Antibody mutations at the surface of a MazG domain protein

The target is a MazG nucleotide pyrophosphohydrolase domain protein.

Target sequence: MEFKKTQKEVIRNAKSYGNKYKVKIDDEFAMLKLYEEVGELAQAYLVYKKKSRPEKYMSKEEVKKGIAKELADVVGVAMVLADALDIDLEEAIDKKWISKEWIKDR

Starting antibody Fv: VH: QVQLQQSGPGLVKPSQTLSLTCTVAGGPISRRSVVLSWIRQPAGKGLEWIGRINYKGITNYNPSLKSRVTISVDTSKNQFSLRLSSVTAEDTAVYYCARINNRILLDDPGREVWGKGTTVTVSS VL: AIRMTQSPSSLSASVGDRVTITCQASQDISFDLNWYQQKPGKAPKLLIYVADLLQTGVPSRFSGSGFGTDFTFTISSLQPEDIATYYCQQEYDEVWTFGQGTKLEIK

Predicted structure:
Amino acid sequence: MEFKKTQKEVIRNAKSYGNKYKVKIDDEFAMLKLYEEVGELAQAYLVYKKKSRPEKYMSKEEVKKGIAKELADVVGVAMVLADALDIDLEEAIDKKWISKEWIKDR
Amino acid sequence: QVQLQQSGPGLVKPSQTLSLTCTVAGGPISRRSVVLSWIRQPAGKGLEWIGRINYKGITNYNPSLKSRVTISVDTSKNQFSLRLSSVTAEDTAVYYCARINNRILLDDPGREVWGKGTTVTVSS
Amino acid sequence: AIRMTQSPSSLSASVGDRVTITCQASQDISFDLNWYQQKPGKAPKLLIYVADLLQTGVPSRFSGSGFGTDFTFTISSLQPEDIATYYCQQEYDEVWTFGQGTKLEIK
């Protein structure tokens, strides 16, 4: 699935969810939600790196699936934010991380 | 508020070229999320998509019309145009232009705006 | 080109009725389907985009659903001003297509 098609599906689902629960999906919401999802990713990572705690009985595979879900949330919210700000995210990623312009500017 | 104004002749003789222009007021056409489109509708019949163009001049056309259609954009005039060559009576229809902003989170009545239509009759 | 087939071609209903129109695509179009309302002598008006998102200012009695090939448009309680022809339209690929339309009349 192309990046832009994936992003379109993520944004559409976010908007539909917001409509169902009467939450406005705008740039302020997405920006604040991004902080929340990064925090949840950090929590999942601490579980992955922590020593055994009595209340933590998840397998390494279950913990890794938790990280994958939080990574997906971080990426998904970033895609929503880009749309809210009218930013072409695929182009920005290409220019910043992929194109020879990135190598040249470093 | 985005508004579209259509211009062009309402009567065209068979074998001639139909030429219509759509002028966009109250909003830009030079945006990545904006697509400009032409649609037609014969009397009493359904909508037929003709084609689309973006601000870079990249076009896509209905395959059934592709050999006779040219859509162009003039960003300096905030206009886009339709040319349909070799017309016949089958090309008689109401012709619409539309400006579509496909950004999903856009909350604006101007997301998609259509012109009022131009009745074009192809007759000797 | 992706064919769009609407059902029914025409429909009669009473004010207050729930009205349902379906649209079937000849291939998977994800949720890239729009619904339009056209009143006589007027240009079409966008009601719903990407299957289920209401355009700004469209009354909440209008709704859409579906994914893939089968899509549904619903008016929860028909009003007199809803008499129109309704079209679905796909924008999944670079060649856009409309359904043949559904004419809605009052009994």

Every structure and effect described here comes from computer modelling of the interface, not from measurement.

We begin with L:D32S + L:Y49G + L:D52S. (H: and L: mark the antibody's heavy and light chains, each numbered sequentially; unprefixed residues are the target's.) L:Asp32 forms a salt bridge with Lys8, L:Asp52 pairs with Arg12 and hydrogen bonds to Ser16, and the framework residue L:Tyr49 makes no lasting contact. The predicted effect is strongly negative, and the model cannot place the antibody reliably. Removing acidic partners from a basic helix is a plausible cause, though the glycine may also unsettle the framework.

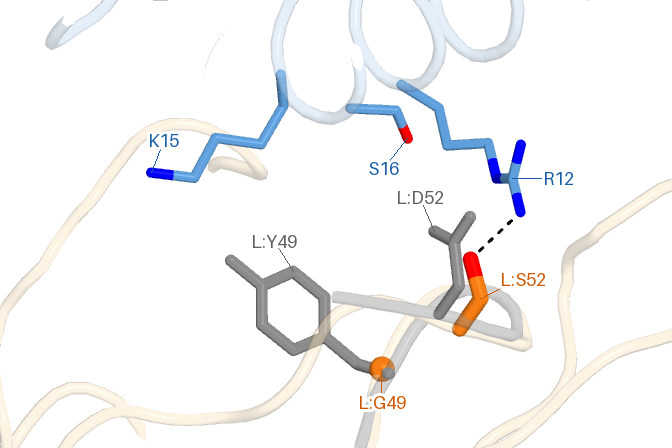
L:D52S and L:Y49G near Arg12, Lys15 and Ser16, with old side chains in gray, new ones in orange and target residues in blue. Only one of the repeated predictions is pictured each time, with dashes for its possible hydrogen bonds; only those that persist from model to model count as bonds in the text.

The starting antibody remains the parent, our best design so far, and receives H:L105M. In CDR-H3, H:Leu105 nestles among Ile11, Lys15, Ile25, Asp83 and Ala84, while its backbone hydrogen bonds to Asp83. This design is a far poorer predicted binder, with no dependable binding geometry. Methionine is also hydrophobic, so the pocket seems sensitive to shape, perhaps preferring a branched side chain to a flexible, linear one.

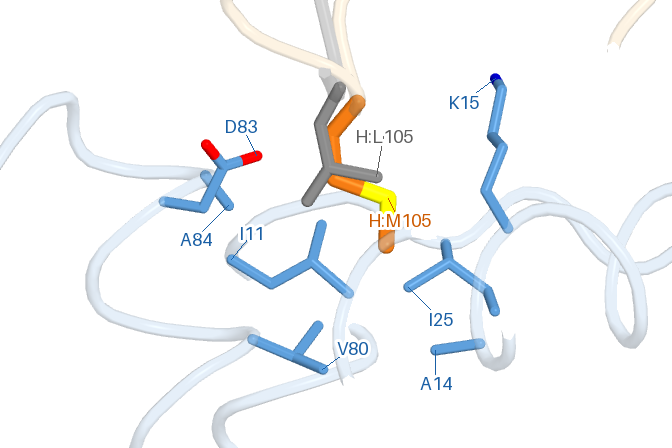
H:L105M among Ile11, Lys15, Ile25, Val80, Asp83 and Ala84.

In the same loop, H:N102D changes an asparagine that has no regular partner on the target. The predicted effect is neutral, and the parent stays. The aspartate finds no partner either, which probably explains why its charge matters so little.

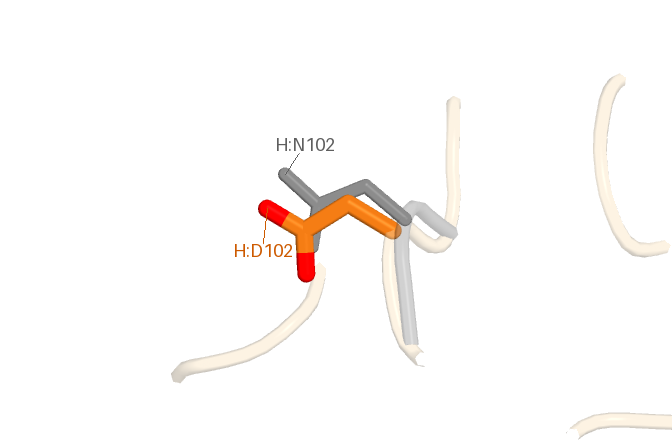
H:N102D, with no target residue close enough to be drawn.

Over in CDR-H1, H:R32F replaces an arginine that lies against Asp88 and forms salt bridges with it and Glu91. The predicted effect is positive, and this design becomes the parent. The phenylalanine rests on Asp86, Ile87 and Asp88, and H:Lys56 takes over the bridge to Glu91, although L:Asp52 loses its bond to Ser16. Apparently a ring covering this target loop is worth more than an exposed ion pair, even in acidic surroundings.

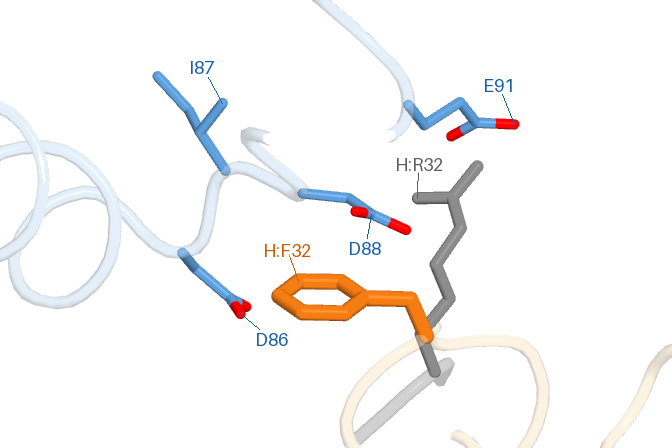
H:R32F beside Asp86, Ile87, Asp88 and Glu91.

Next is H:S30T + H:R111K + L:F31I. Neither heavy-chain residue holds a contact with the target, while L:Phe31 in CDR-L1 leans on Arg12. The result is a better predicted binder, and all three mutations are carried forward. L:Ile31 lies along Lys8, Glu9 and Arg12, and the two new heavy-chain residues remain uninvolved. Elsewhere, H:Ser33 gains a hydrogen bond to Asp86 and H:Arg103 one to the Ala84 backbone, while some packing is lost. Isoleucine may fit the helix more snugly, but we cannot separate its contribution from the others.

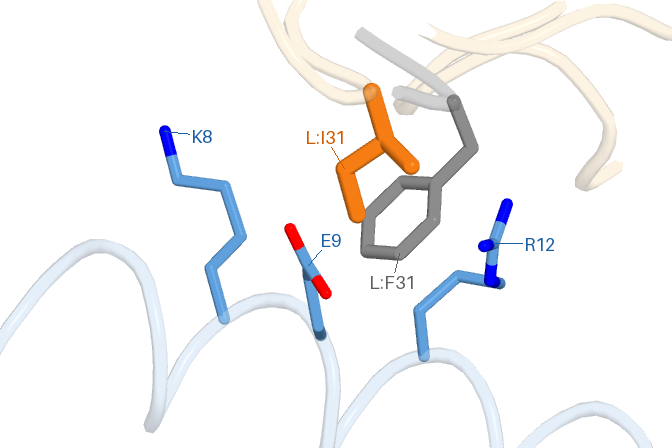
L:F31I beside Lys8, Glu9 and Arg12.

With H:N54D + H:N101D + H:N102D, three asparagines lacking stable target contacts become acids. The predicted effect is negative. None of the aspartates engages the target, but H:Arg103 loses its hydrogen bonds to the backbone of Asp83 and Ala84, even as H:Asp107 gains a salt bridge with Lys15. The added charge may shift CDR-H3 or disfavor its approach to an acidic patch.

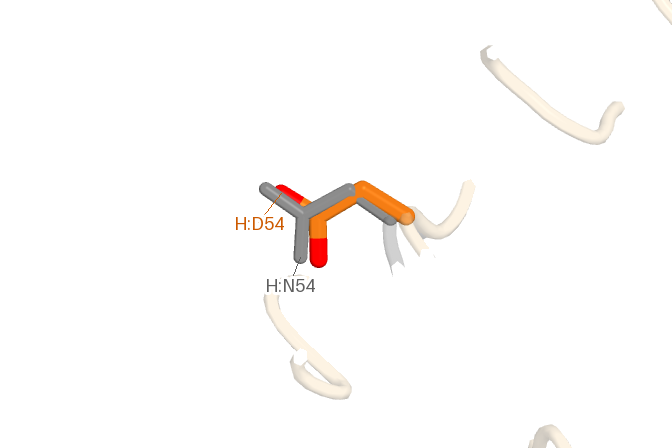
H:N54D, with no target residue within drawing distance.

Now consider H:L105Y + H:D107P + L:L53N. In this parent, H:Leu105 fills its pocket as far as Val80, H:Asp107 just grazes Lys15, and L:Leu53 in CDR-L2 rests on Arg12 and Lys15. The design is a much poorer predicted binder, and its placement on the target is uncertain. Burying a hydroxyl, constraining the loop with proline and making a nonpolar contact polar could each contribute.

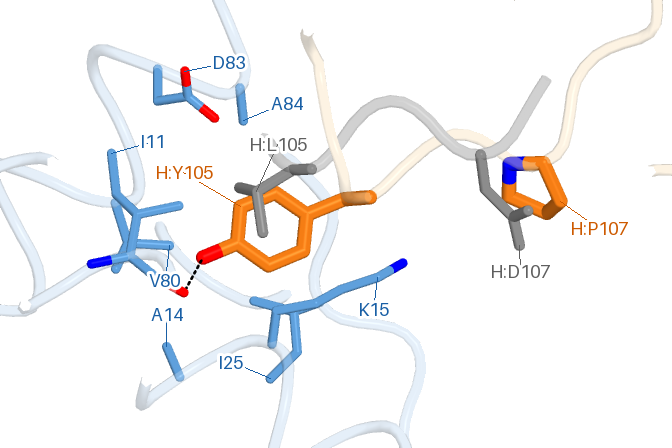
H:L105Y and H:D107P near Ile11, Lys15, Ile25, Val80, Asp83 and Ala84.

In H:R103G + L:Y49S + L:L53P, the arginine being replaced hydrogen bonds to the backbone of Asp83 and Ala84 and lies against Asp86. L:Tyr49 only brushes Lys15, and L:Leu53 covers Arg12 and Lys15. Here the predicted effect is strongly negative, with no trustworthy model of the complex. Glycine cannot supply the arginine's side-chain hydrogen bonds, and the light-chain mutations may distort CDR-L2, so the blame could be shared.

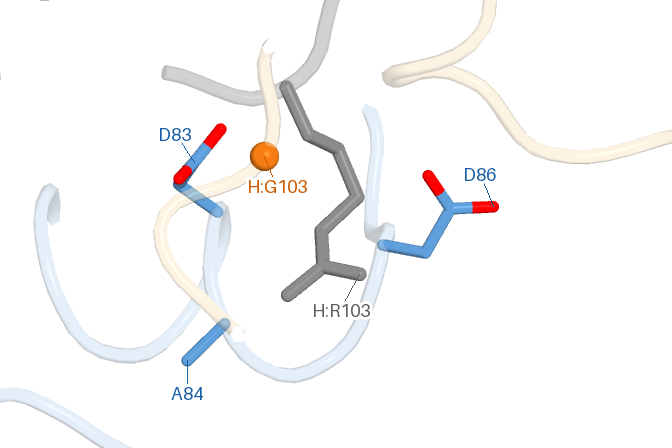
H:R103G near Asp83, Ala84 and Asp86.

We turn to H:F32Y + L:D32Y + L:D52E. H:Phe32 sits on Ile87 and Asp88, while L:Asp32 and L:Asp52 form salt bridges with Lys8 and Arg12, respectively. This combination is a better predicted binder and becomes the parent. H:Tyr32 extends its packing to Asp86 and hydrogen bonds to the Ile87 backbone. L:Tyr32 spreads over Lys5, Lys8 and Glu9, bonding to Glu9 and the Lys5 backbone. The longer L:Glu52 keeps the Arg12 bridge and also reaches Ser16. Meanwhile H:Arg103 pairs with Asp86 as H:Ser33 lets go of it. Broader coverage of the target plausibly outweighs the lost Lys8 bridge, though the credit belongs to the set.

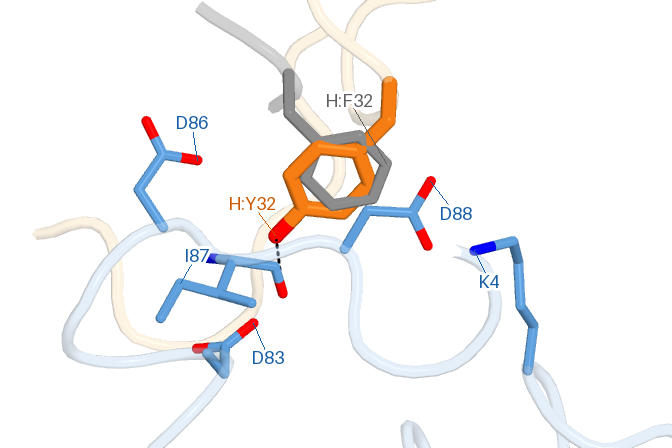
H:F32Y near Lys4, Asp83, Asp86, Ile87 and Asp88.

The design H:R31K + L:S30D + L:Y32V alters that tyrosine on the Lys5–Glu9 stretch, along with H:Arg31, which bridges to Asp86, and L:Ser30, which hydrogen bonds to Glu9. Its predicted effect is negative. H:Lys31 scarcely reaches Asp86, L:Val32 only skims Lys8, and L:Asp30 puts a negative charge beside Glu9. H:Arg103 loses its Asp86 bridge too. Shorter reach, lost packing and charge repulsion are all reasonable suspects.

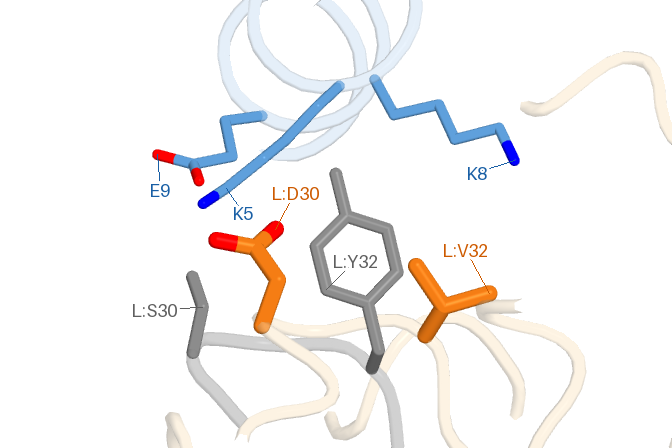
L:Y32V and L:S30D beside Lys5, Lys8 and Glu9.

The single mutation L:L53F puts a ring in place of the leucine on Arg12 and Lys15. It yields a poorer predicted binder. Phenylalanine touches the same residues, but L:Val50 loses its backbone hydrogen bond to Arg12, and L:Glu52 no longer packs against that arginine. The larger side chain may nudge its neighbors out of position.

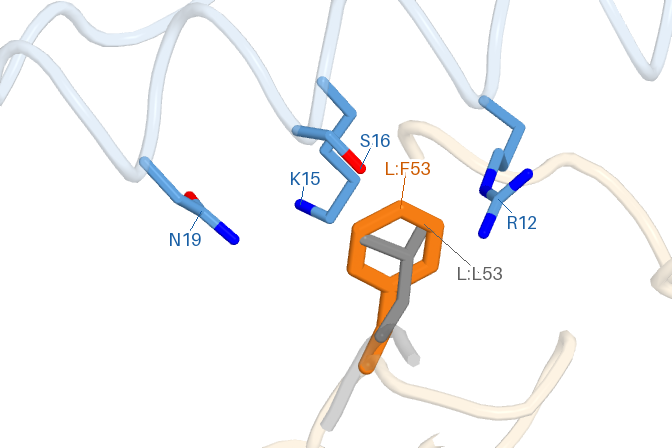
L:L53F beside Arg12, Lys15, Ser16 and Asn19.

Those neighbors change in L:S30G + L:V50L + L:E52Y. L:Ser30 bonds to Glu9, L:Val50 holds Arg12 through packing and its backbone, and L:Glu52 engages both Arg12 and Ser16. The predicted effect is large and negative. L:Leu50 preserves the valine's contacts, and L:Tyr52 packs on the helix and bonds to Ser16. However, the Arg12 salt bridge and the Glu9 hydrogen bond vanish, as does the bridge from H:Arg103 to Asp86. These polar losses probably outweigh the new contacts, which include H:Asp107 pairing with Lys15.

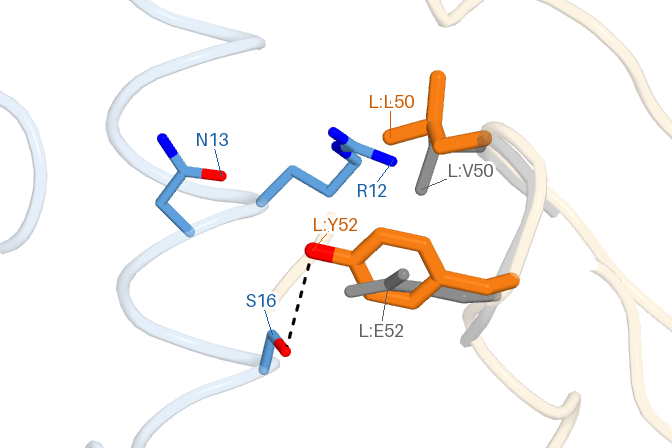
L:E52Y and L:V50L near Arg12, Asn13 and Ser16.

Next comes H:S33Y + L:L53S + L:D93Y. H:Ser33 and L:Asp93 have only glancing contact with Asp86 and Lys5, respectively, whereas L:Leu53 rests on Arg12 and Lys15. We get a far poorer predicted binder. H:Tyr33 settles on Asp86, but H:Tyr32 loses that contact. L:Ser53 retains Lys15 without Arg12, and L:Tyr93 has no consistent partner. Reduced coverage of Arg12 may matter, but these modest changes do not fully explain so large a drop.

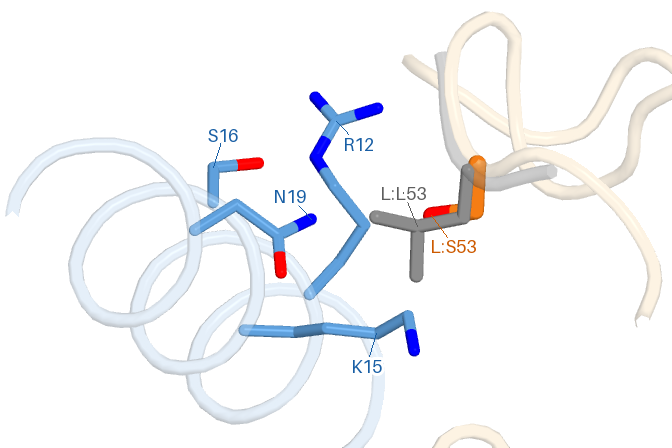
L:L53S beside Arg12, Lys15, Ser16 and Asn19.

With H:R103Q + H:L105F + L:Y32F we revisit the arginine that holds Asp86 and the Asp83 backbone, the leucine in the pocket by Ile11 and Ile25, and the tyrosine bonded to Lys5 and Glu9. The predicted effect is negative. H:Gln103 bonds to the backbone of Asp83 and Ala84 but cannot form a salt bridge. H:Phe105 stays in the pocket, adding Ala14 and Val80, and L:Phe32 packs without hydrogen bonding. So the pocket can admit a ring in the model, though whether that ring helps or hurts is unresolved.

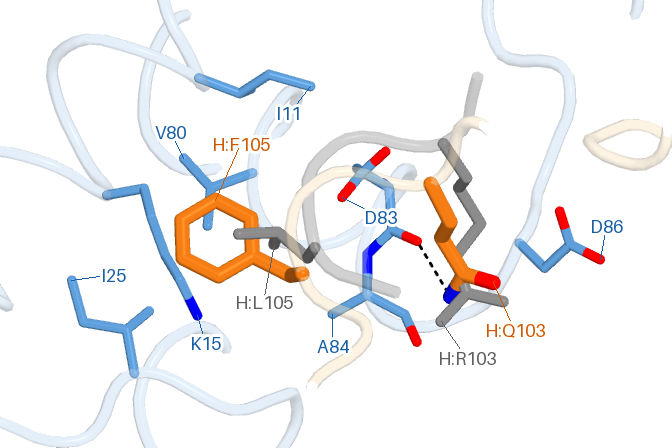
H:L105F and H:R103Q among Ile11, Lys15, Ile25, Val80, Asp83, Ala84 and Asp86.

H:L105P changes only the pocket leucine, whose backbone also bonds to Asp83. This is a much poorer predicted binder, for which no convincing complex emerges. Proline has no backbone NH to donate, restricts the loop and reaches less deeply, so it likely compromises both of the leucine's jobs.

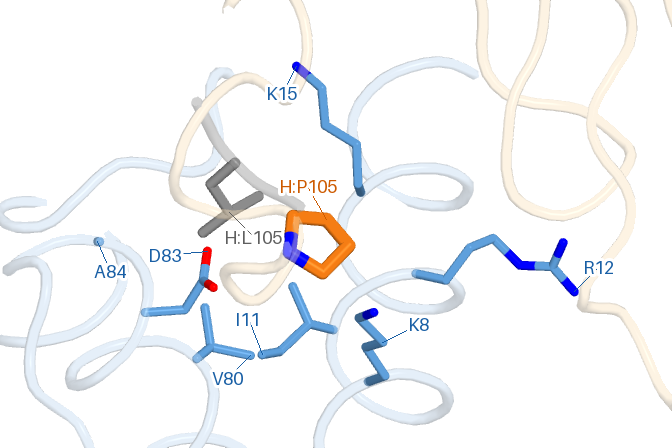
H:L105P overlaid on the parent's pose, near Lys8, Ile11, Arg12, Lys15, Val80, Asp83 and Ala84.

Now L:Y32F appears alone, removing the hydroxyl from the tyrosine that covers Lys5, Lys8 and Glu9 and bonds to Lys5 and Glu9. The predicted effect is negligible, and the parent is kept. Phenylalanine preserves the packing and loses the hydrogen bonds, suggesting that the ring does the useful work. It also points to the heavy-chain mutations as the source of the loss in H:R103Q + H:L105F + L:Y32F.

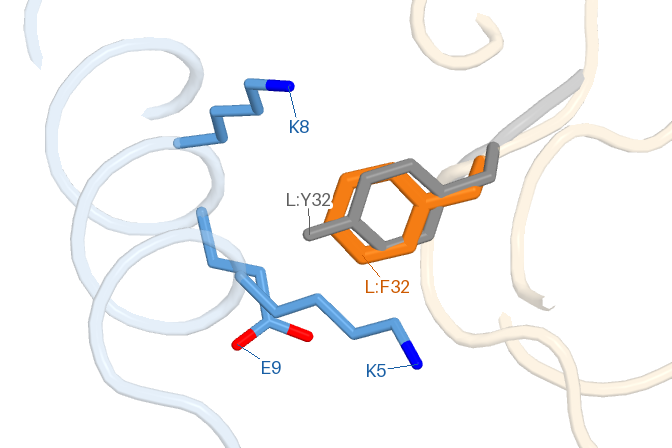
L:Y32F beside Lys5, Lys8 and Glu9.

H:R103K keeps the positive charge of the arginine that pairs with Asp86 and bonds to the Asp83 backbone. The predicted effect is sharply negative. Lysine merely rests against Asp83, making neither interaction. Charge alone seems insufficient: arginine's long, flat guanidinium group can serve backbone and side chain together. The glutamine design, which kept backbone bonding, suffered less, although it carried other mutations.

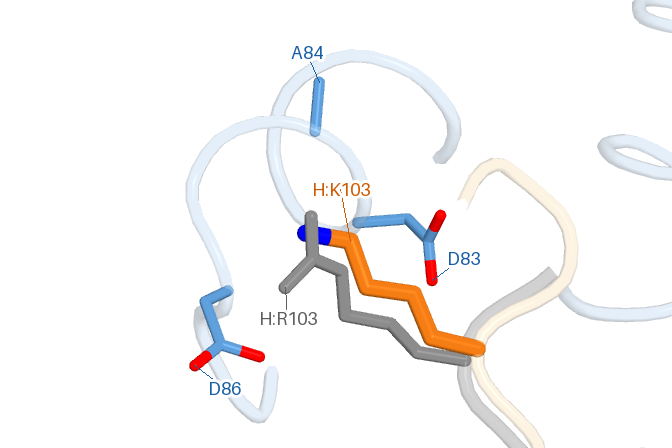
H:R103K near Asp83, Ala84 and Asp86.

L:L53Y again replaces the leucine lying on Arg12 and Lys15. The design is a far poorer predicted binder. Yet tyrosine keeps that packing and adds hydrogen bonds to Ser16, while H:Ile104 and L:Tyr49 gain bonds to Lys15. The contacts do not explain this outcome. Together with phenylalanine, it suggests that an aromatic ring suits this position badly, however busy the interface looks.

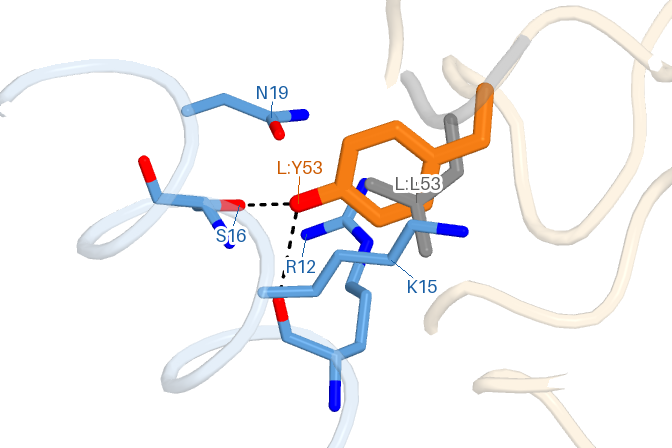
L:L53Y beside Arg12, Lys15, Ser16 and Asn19.

The best design overall is therefore the last parent, which differs from the start by H:S30T + H:R32Y + H:R111K + L:F31I + L:D32Y + L:D52E. It is a far better predicted binder, with a confidently modelled interface.

Final antibody Fv: VH: QVQLQQSGPGLVKPSQTLSLTCTVAGGPITRYSVVLSWIRQPAGKGLEWIGRINYKGITNYNPSLKSRVTISVDTSKNQFSLRLSSVTAEDTAVYYCARINNRILLDDPGKEVWGKGTTVTVSS VL: AIRMTQSPSSLSASVGDRVTITCQASQDISIYLNWYQQKPGKAPKLLIYVAELLQTGVPSRFSGSGFGTDFTFTISSLQPEDIATYYCQQEYDEVWTFGQGTKLEIK

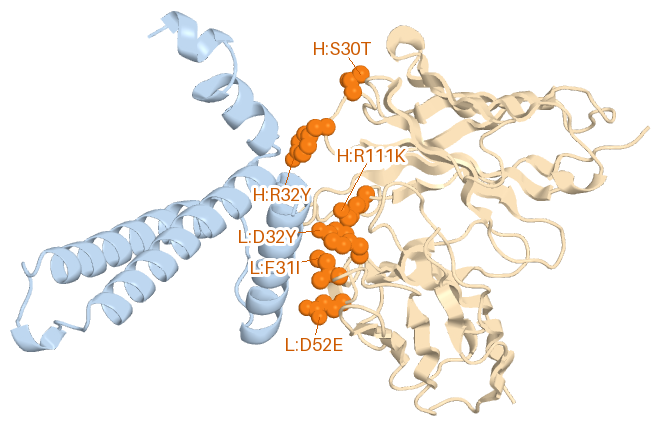
The final complex, with the target in pale blue, the antibody in pale orange and side chains that differ from the start as orange spheres.

What does this target want from a binder? At the center, the predictions favor leucine at H:105, tucked between Ile11, Ile25 and Ala84 with its backbone bonded to Asp83, and arginine at H:103, holding Asp86 and the Asp83 backbone. Between them, H:Ile104 lies on Lys8, Ile11 and Arg12, though it was never varied. On the Asp86–Asp88 loop, the favored arrangement is an aromatic ring at H:32, with H:Arg31 pairing with Asp86.

Along the helix from Lys5 to Ser16, the predictions favor tyrosine or phenylalanine at L:32 and leucine at L:53. With less certainty, because these changed only in combination, they favor serine at L:30, isoleucine at L:31 and an acidic side chain at L:52 to meet Arg12.

They argue against methionine or proline at H:105, lysine at H:103 and rings at L:53, and more tentatively against an acid beside Glu9 or several added acids in the heavy-chain loops. On this surface, neither a conservative substitution nor an extra contact guarantees that predicted binding will hold up.